Side-chain changes in a minibinder against a Streptomyces DUF4232 domain-containing protein

Target sequence: MRIATRFLSRTAASSMVVTAALALVGIQAAGQTASAATKRAPSVVTCTAANMKLTVTEASRPINHLLIKATNTGAKPCYAYNAPFLRAGADAQAPLPWAEETTPQAVVTLKPGQSAYAGVLTYSPDGEGGSTAKTLGVILADRDGDATGKEKTQKLPNGGVFFNSAATVTYWQDNAADALSW

Starting binder, 66 residues: QNKFIFWPPGDDSLKQAYLRFVQRIRLLERLEHLKEFLEKNKDLSEQQREFIEEKIERIEERIKKL

A model of the two together, with the target as the first chain:
Amino acid sequence: MRIATRFLSRTAASSMVVTAALALVGIQAAGQTASAATKRAPSVVTCTAANMKLTVTEASRPINHLLIKATNTGAKPCYAYNAPFLRAGADAQAPLPWAEETTPQAVVTLKPGQSAYAGVLTYSPDGEGGSTAKTLGVILADRDGDATGKEKTQKLPNGGVFFNSAATVTYWQDNAADALSW
Amino acid sequence: QNKFIFWPPGDDSLKQAYLRFVQRIRLLERLEHLKEFLEKNKDLSEQQREFIEEKIERIEERIKKL
């Protein structure tokens, strides 16, 4: 059984005992699996900007939140892996941090017409500094956590939204309520 | 790669238990931070305090669901 993962390497930077956890491996057995994958590939594709419609709205509750809705506009089911890469403003040098505590129990799978949701906390009193952004640059992630395709720019409401150091974005959720509860 | 999107039943129960455990720990750390922030910052406006308290409640409700 192979246990080595990038997550085990990453948890080595943590001083917590949480690193004494089990690792899992996906099943990619035998030639029968390879043959089946070849015959049906790809039955489920990666959700990318090319097959998604994105909307960004301000949540009225809780305040200081945005809701990102990503809808599968393609003909095939797709996986909404991980979380979106978000740049708050055209001159941002780094995307917003992903809220790791929001990792779903299973990857969100979207049939055609179904939507995934990501919540954005824009600022909080326990954060510092900040600036107003007029746009949100959005790139979807693939299964490896790498950027997929080109950035899509979304206008932010109210002529701009204030972001401070507390800003974070959830992993994709299958409903808006879970996306807005962080 | 360990990011397989296919999770066979029974084979992934330990990973899901591990994920819930890690999520619980991170949420508890976040709660501790927010509660300490309220305690150390007595001069918050009523609106700022209420914002943090509502966030604490949302996190506590999430923990109950894990």

The site on the target, a DUF4232 domain-containing protein from an unclassified Streptomyces, consisted mostly of loops, including P62–N64, E100–Q105 and Y123–D126, together with S181 and W182 at the C-terminus. The binder met it with its second and third helices. All structures and binding outcomes are predictions, and none was tested experimentally. Each variant was built on, and compared with, the best design so far.

The first variant was Y18W/E29F/K55E. Binder Y18 had grazed target L22, K55 had grazed target L121 and W182, and E29 had no stable partner. The changes seemed to diminish predicted affinity greatly. No reliable pose emerged, leaving the cause unclear.

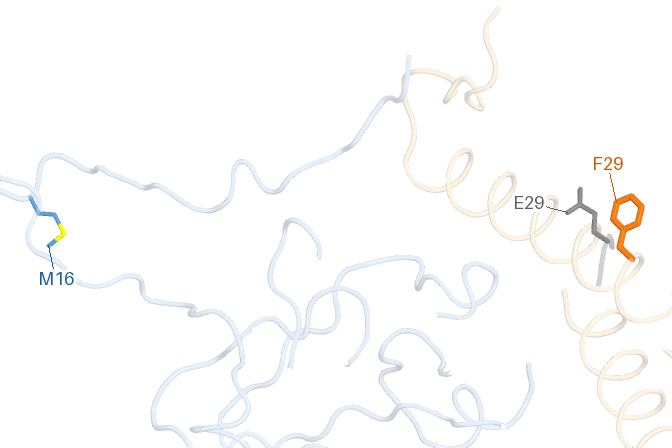
E29F near target M16, with the old side chain in gray, the new one in orange and target residues in blue. Only one of the repeated predictions is pictured each time, with dashes for its possible hydrogen bonds; the text counts only contacts that most of the models share.

N2Q/I5N altered helix 1, where N2 had brushed target A4 and I5 had no lasting contact. This variant's predicted binding was on par with that of the starting design. The pose shifted and N5 hydrogen-bonded to target N82, evidently with little net benefit. The changes were not kept.

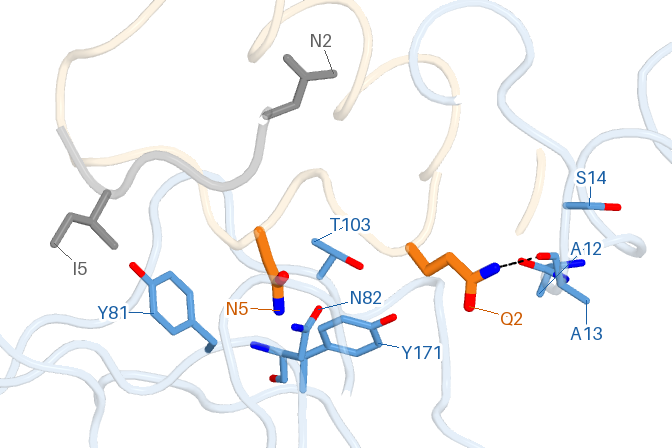
I5N and N2Q with target residues including Y81 and N82, the earlier binder superimposed.

K15E/F37V replaced K15, which had no steady partner, and F37, which lay against target P125 and D126. Predicted binding was sharply down, and the binder could not be placed with confidence. Aromatic rings stack well on proline, and valine may have been too short to substitute, although the charge reversal could also have contributed.

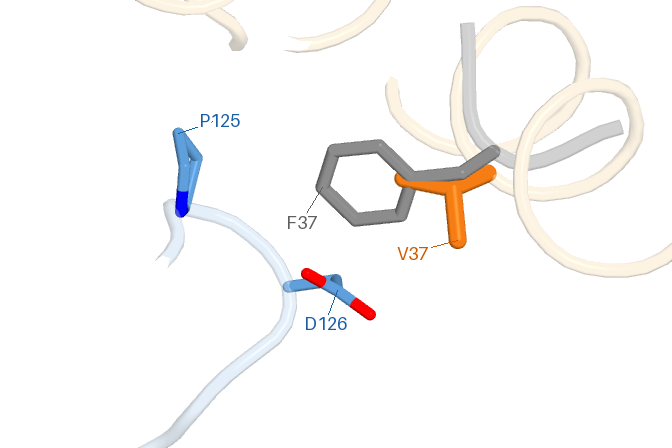
F37V with target P125 and D126.

In D12A/Q16K, D12 had been free of stable contacts and Q16 had just reached target Q105. Predicted binding held steady. Despite a shift in pose, A12 found no partner and K16 only skimmed Q105, suggesting that both were peripheral. Neither was retained.

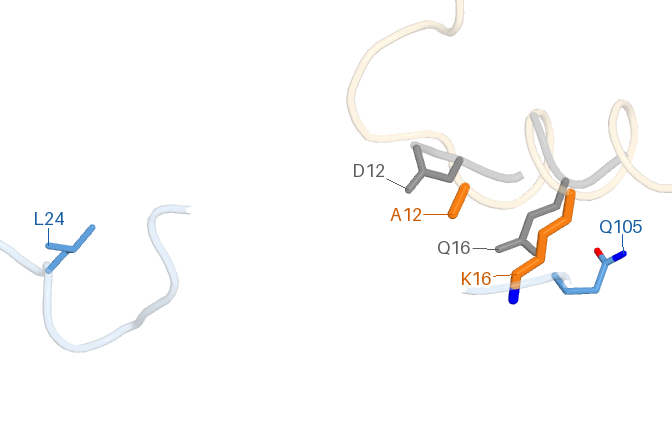
Q16K and D12A with target L24 and Q105.

N2I/Y18A/L19F changed residues that had lightly touched the target at A4, L22 and P104/Q105, respectively. Here the changes kept predicted binding about level. In a shifted pose, F19 packed against target T103–Q105, and binder F6 and P9 reached target V107 and A106, while I2 and A18 were unengaged. The added contacts brought no clear advantage, and the starting design stood.

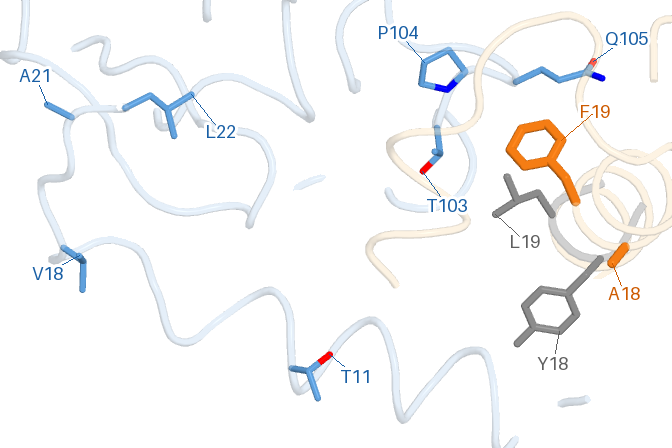
L19F and Y18A with target residues including L22, T103, P104 and Q105.

K3R/Q48D replaced K3, which had no regular contact, and Q48, which rested on target P125. The pair seemed to enhance predicted affinity, and it was carried forward. The pose moved, R3 grazed target D146, and D48 stayed on P125. A weak attraction between arginine and aspartate may have helped, but the contacts explained little.

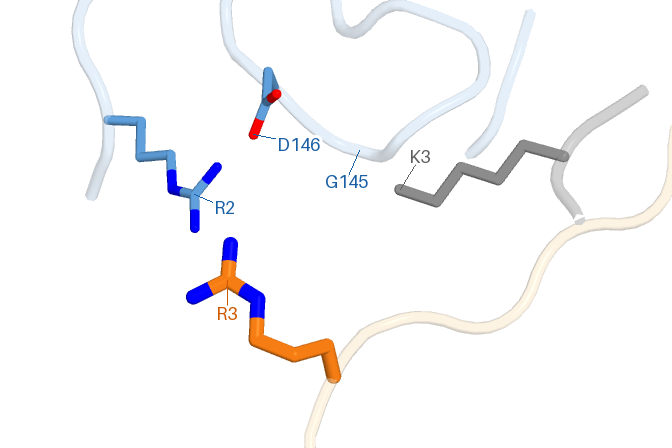
K3R with target R2, G145 and D146, the earlier binder superimposed.

Next came W7Y/V22W/R62I. W7 had brushed target V107, V22 had lacked a partner, and R62 had lain against target W182. This variant's predicted binding was stronger than that of the best design so far, and all three changes were adopted. Y7 made no steady contact, but W22 packed on target E100 and I62 on both S181 and W182. As the pose adjusted, binder Q23 and R58 gained hydrogen bonds to the target backbone at E101 and S181, while R26 left E100. Added nonpolar packing and backbone bonding plausibly shared in the gain.

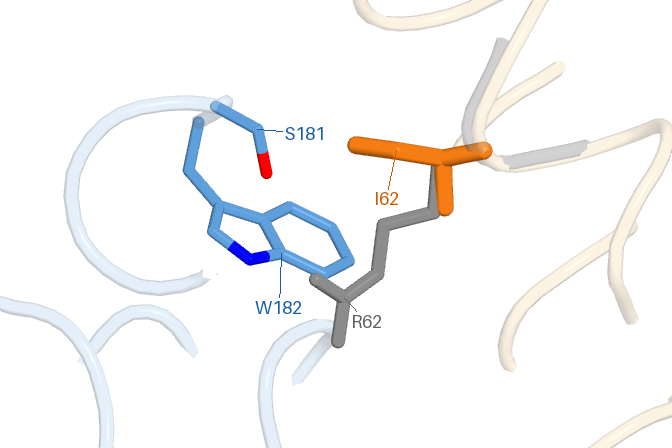
R62I with target S181 and W182, the earlier binder superimposed.

L19K/F51Q/I62V altered three packing residues: L19 on target T103 and Q105, F51 on target I63, N64, S124 and P125, and I62 on target S181 and W182. Predicted binding was far down. K19 disengaged, Q51 only skimmed the surface, and V62 moved to target E101. Binder R20 lost Q105 and Q23 lost its bond to E101. New contacts, including a salt bridge from binder R26 to target E100, apparently could not replace the lost packing.

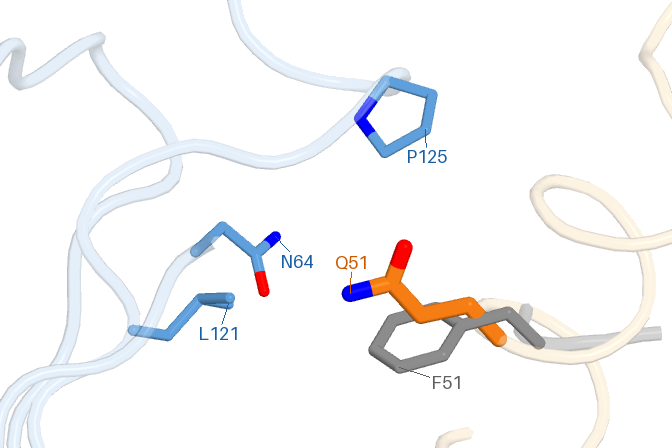
F51Q with target N64, L121 and P125, the earlier binder superimposed.

Before Q16H/R30E/L34M, Q16 had hydrogen-bonded to the backbone of target Q105, R30 had formed a salt bridge with target E101, and L34 had grazed target D126. Predicted binding deteriorated greatly. H16 preserved its bond, but M34 lost contact, E30 sat close to the like-charged D126, and binder R58 lost its bond to S181. Exchanging attraction for repulsion on this acidic surface was the likeliest cause.

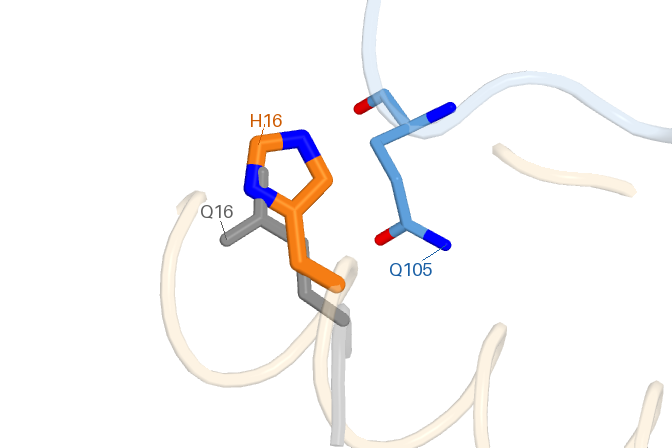
Q16H with target Q105.

D12P/K15E/L19F/L28E changed L19, which packed on target T103 and Q105, and three residues without stable contacts. Here the changes lowered predicted binding by a wide margin. F19 retained only T103, binder R20 stopped packing on Q105, and the other three positions remained unengaged. Since L19F had been tolerated in an earlier combination, helix disruption by proline or the added negative charge may have mattered.

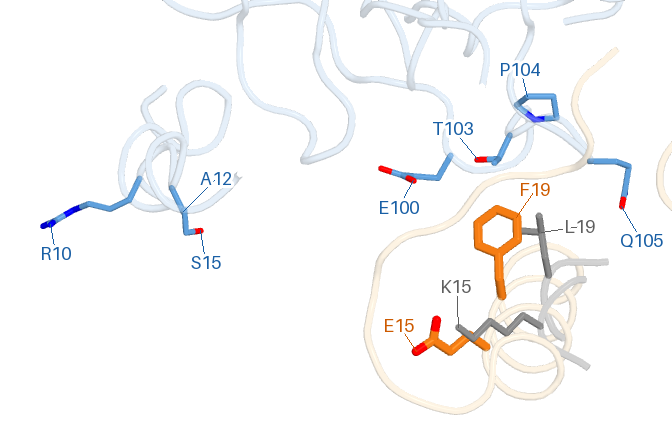
L19F and K15E with target residues including E100, T103, P104 and Q105.

In R20Q/Q23E/I62D, R20 had hydrogen-bonded to target Q105, Q23 to the backbone of target E101 and T103, and I62 had packed on target S181 and W182. The set seemed to diminish predicted affinity severely. The binder took a different pose, with none of the new residues in steady contact. Glutamate cannot donate hydrogen bonds as glutamine does, and aspartate is a poor partner for a tryptophan ring, so several interactions probably failed together.

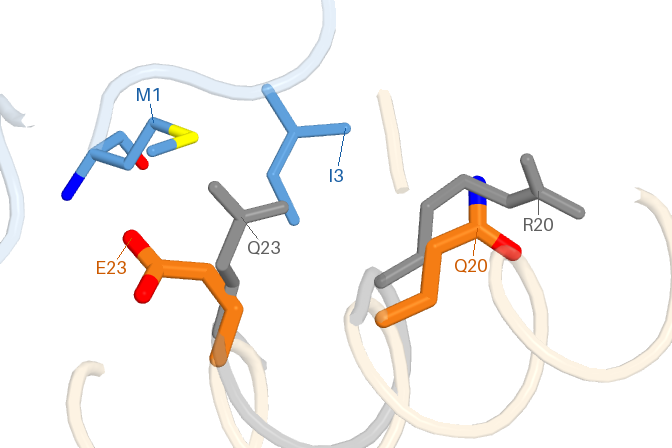
Q23E and R20Q with target M1 and I3, the earlier binder superimposed.

F37Y/D48P/I62L replaced F37 on target P125 and D126, D48 on P125, and I62 on target S181 and W182. This variant's predicted binding was weaker than that of the best design so far. All three positions kept their partners, and Y37 added a hydrogen bond to the P125 backbone. Other binder residues gained packing, although R58 lost its bond to S181. The contacts did not account for the decline, but proline may have strained helix 3.

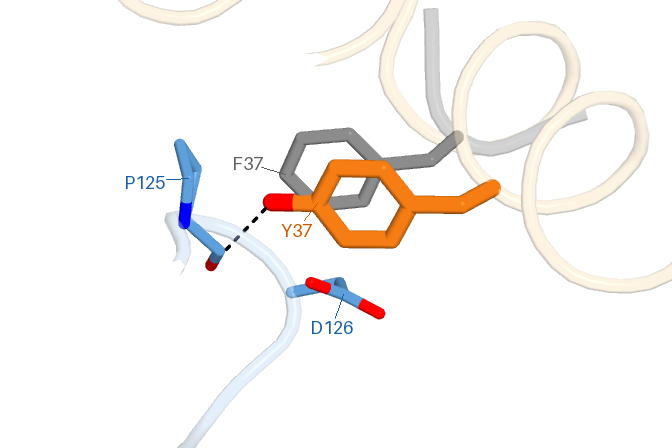
F37Y with target P125 and D126.

R20H/F37H/R58W involved R20, bonded to and packed on target Q105, F37 on target P125 and D126, and R58, which packed on target P62 and S181 and bonded to the S181 backbone. Predicted binding was steeply down. H20 and W58 kept their hydrogen bonds but lost packing on Q105 and P62, respectively, and H37 lost P125. Coverage of the two prolines may have been worth more than the contacts gained by binder R26 and L34.

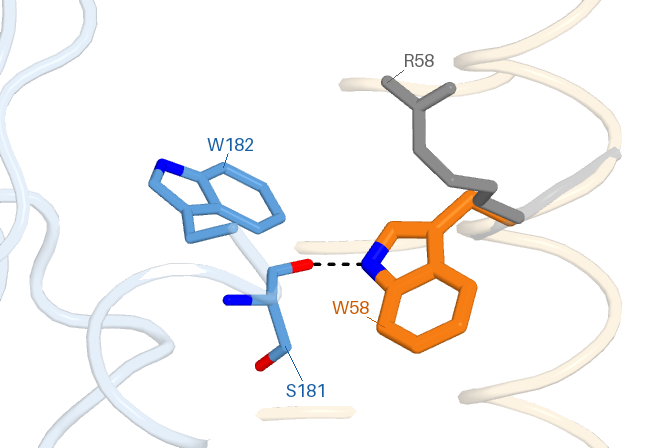
R58W with target S181 and W182, the earlier binder superimposed.

D12R/L19M/R30S changed the unengaged D12, L19 on target T103 and Q105, and R30, the salt-bridge partner of target E101. Predicted binding deteriorated. R12 found no partner, M19 held only T103, S30 merely grazed E101, and binder R20 lost its hydrogen bond to Q105. The drop was smaller than in the R30E variant, consistent with losing an attraction without adding a repulsion, though the accompanying changes differed.

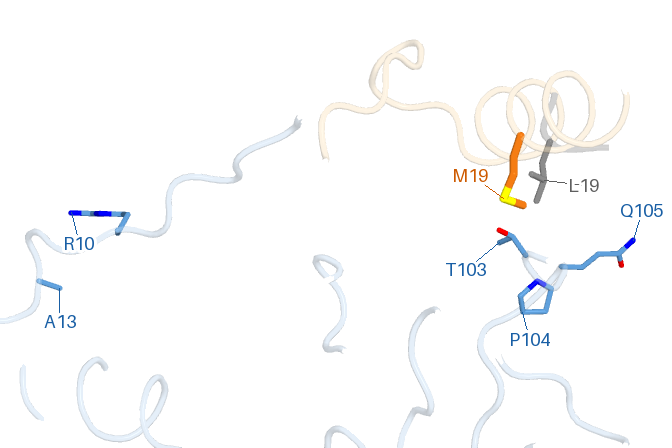
L19M with target residues including T103, P104 and Q105.

D12F/F51Q paired the contact-free D12 with F51, which lay across target I63, N64, S124 and P125. Here the changes lowered predicted binding greatly. Q51 still packed on I63 and P125 and hydrogen-bonded to N64, and binder Q16 gained packing on target Q105. As F12 touched nothing steadily and both F51Q variants fared badly, the loss probably reflected an amide's inability to replace the broad aromatic ring.

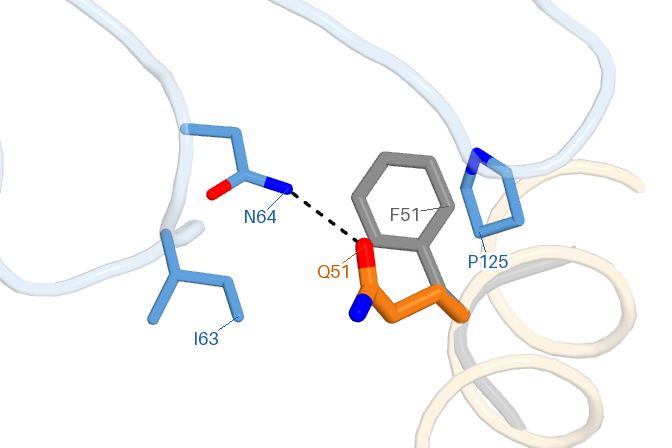
F51Q with target I63, N64 and P125, the earlier binder superimposed.

R20M/F51L/R58M/I62V replaced R20 at target Q105, F51 between target I63 and P125, R58 at target P62 and S181, and I62 at S181 and W182. The set seemed to diminish predicted affinity, though less than either F51Q variant. L51 packed on I63, Y123 and P125, and V62 kept only W182. Binder K55 gained a bond to the W182 backbone, but both arginines' hydrogen bonds disappeared and M20 scarcely reached Q105. Leucine may have preserved part of the ring's nonpolar role, whereas methionine could not supply arginine's polar tip.

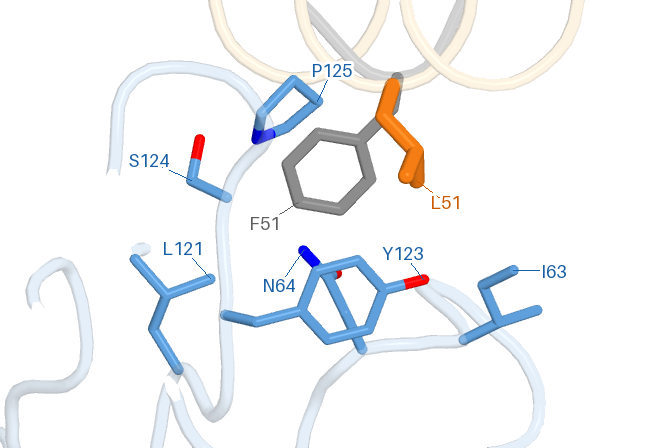
F51L with target I63, N64, L121, Y123, S124 and P125.

In F6Y/L28E/I52L/K55R, F6 and L28 had lacked stable contacts, I52 had rested on target P125, and K55 had grazed target L121 and W182. This variant's predicted binding was stronger than that of the best design so far, and it was adopted. Y6 and E28 stayed unengaged, L52 remained on P125, and R55 also brushed S124 and D126. In the shifted pose, binder D48 hydrogen-bonded to target Y123, F51 reached target H65, and R26 packed on target E101, although R58 lost its bond to S181. The benefit may have come from better seating of helix 3, with no single change isolated.

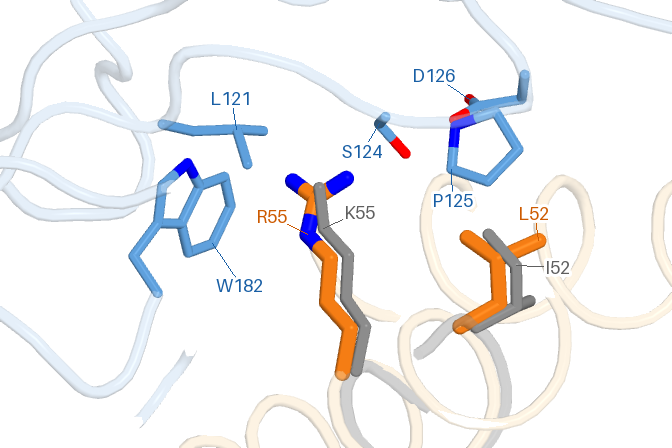
I52L and K55R with target L121, S124, P125, D126 and W182.

That variant was the best overall, with a confidently modelled interface and far stronger predicted binding than the start. It carried K3R/F6Y/W7Y/V22W/L28E/Q48D/I52L/K55R/R62I.

Final binder: QNRFIYYPPGDDSLKQAYLRFWQRIRLEERLEHLKEFLEKNKDLSEQDREFLEERIERIEEIIKKL

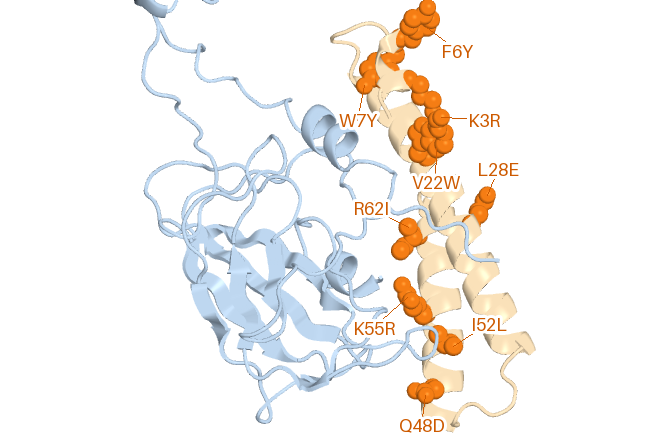
The final complex, with the target in pale blue, the binder in pale orange and side chains that differ from the start as orange spheres.

Although every variant combined changes, the predictions favored a consistent pattern. Around target I63 and P125, they favored nonpolar cover from binder F51, F37 and L52, with D48 bonding to target Y123. Along the target's E100–Q105 loop, they favored leucine at binder position 19, hydrogen-bond donors at R20 and Q23, and a positive charge at R30 opposite E101. At the target's C-terminus, they favored binder R58, which packed on P62 and S181 and finally bonded to the W182 backbone, alongside isoleucine at 62. They disfavored variants with acidic residues at binder positions 23, 30 or 62, smaller or more polar replacements for F37 and F51, or prolines introduced into the helices.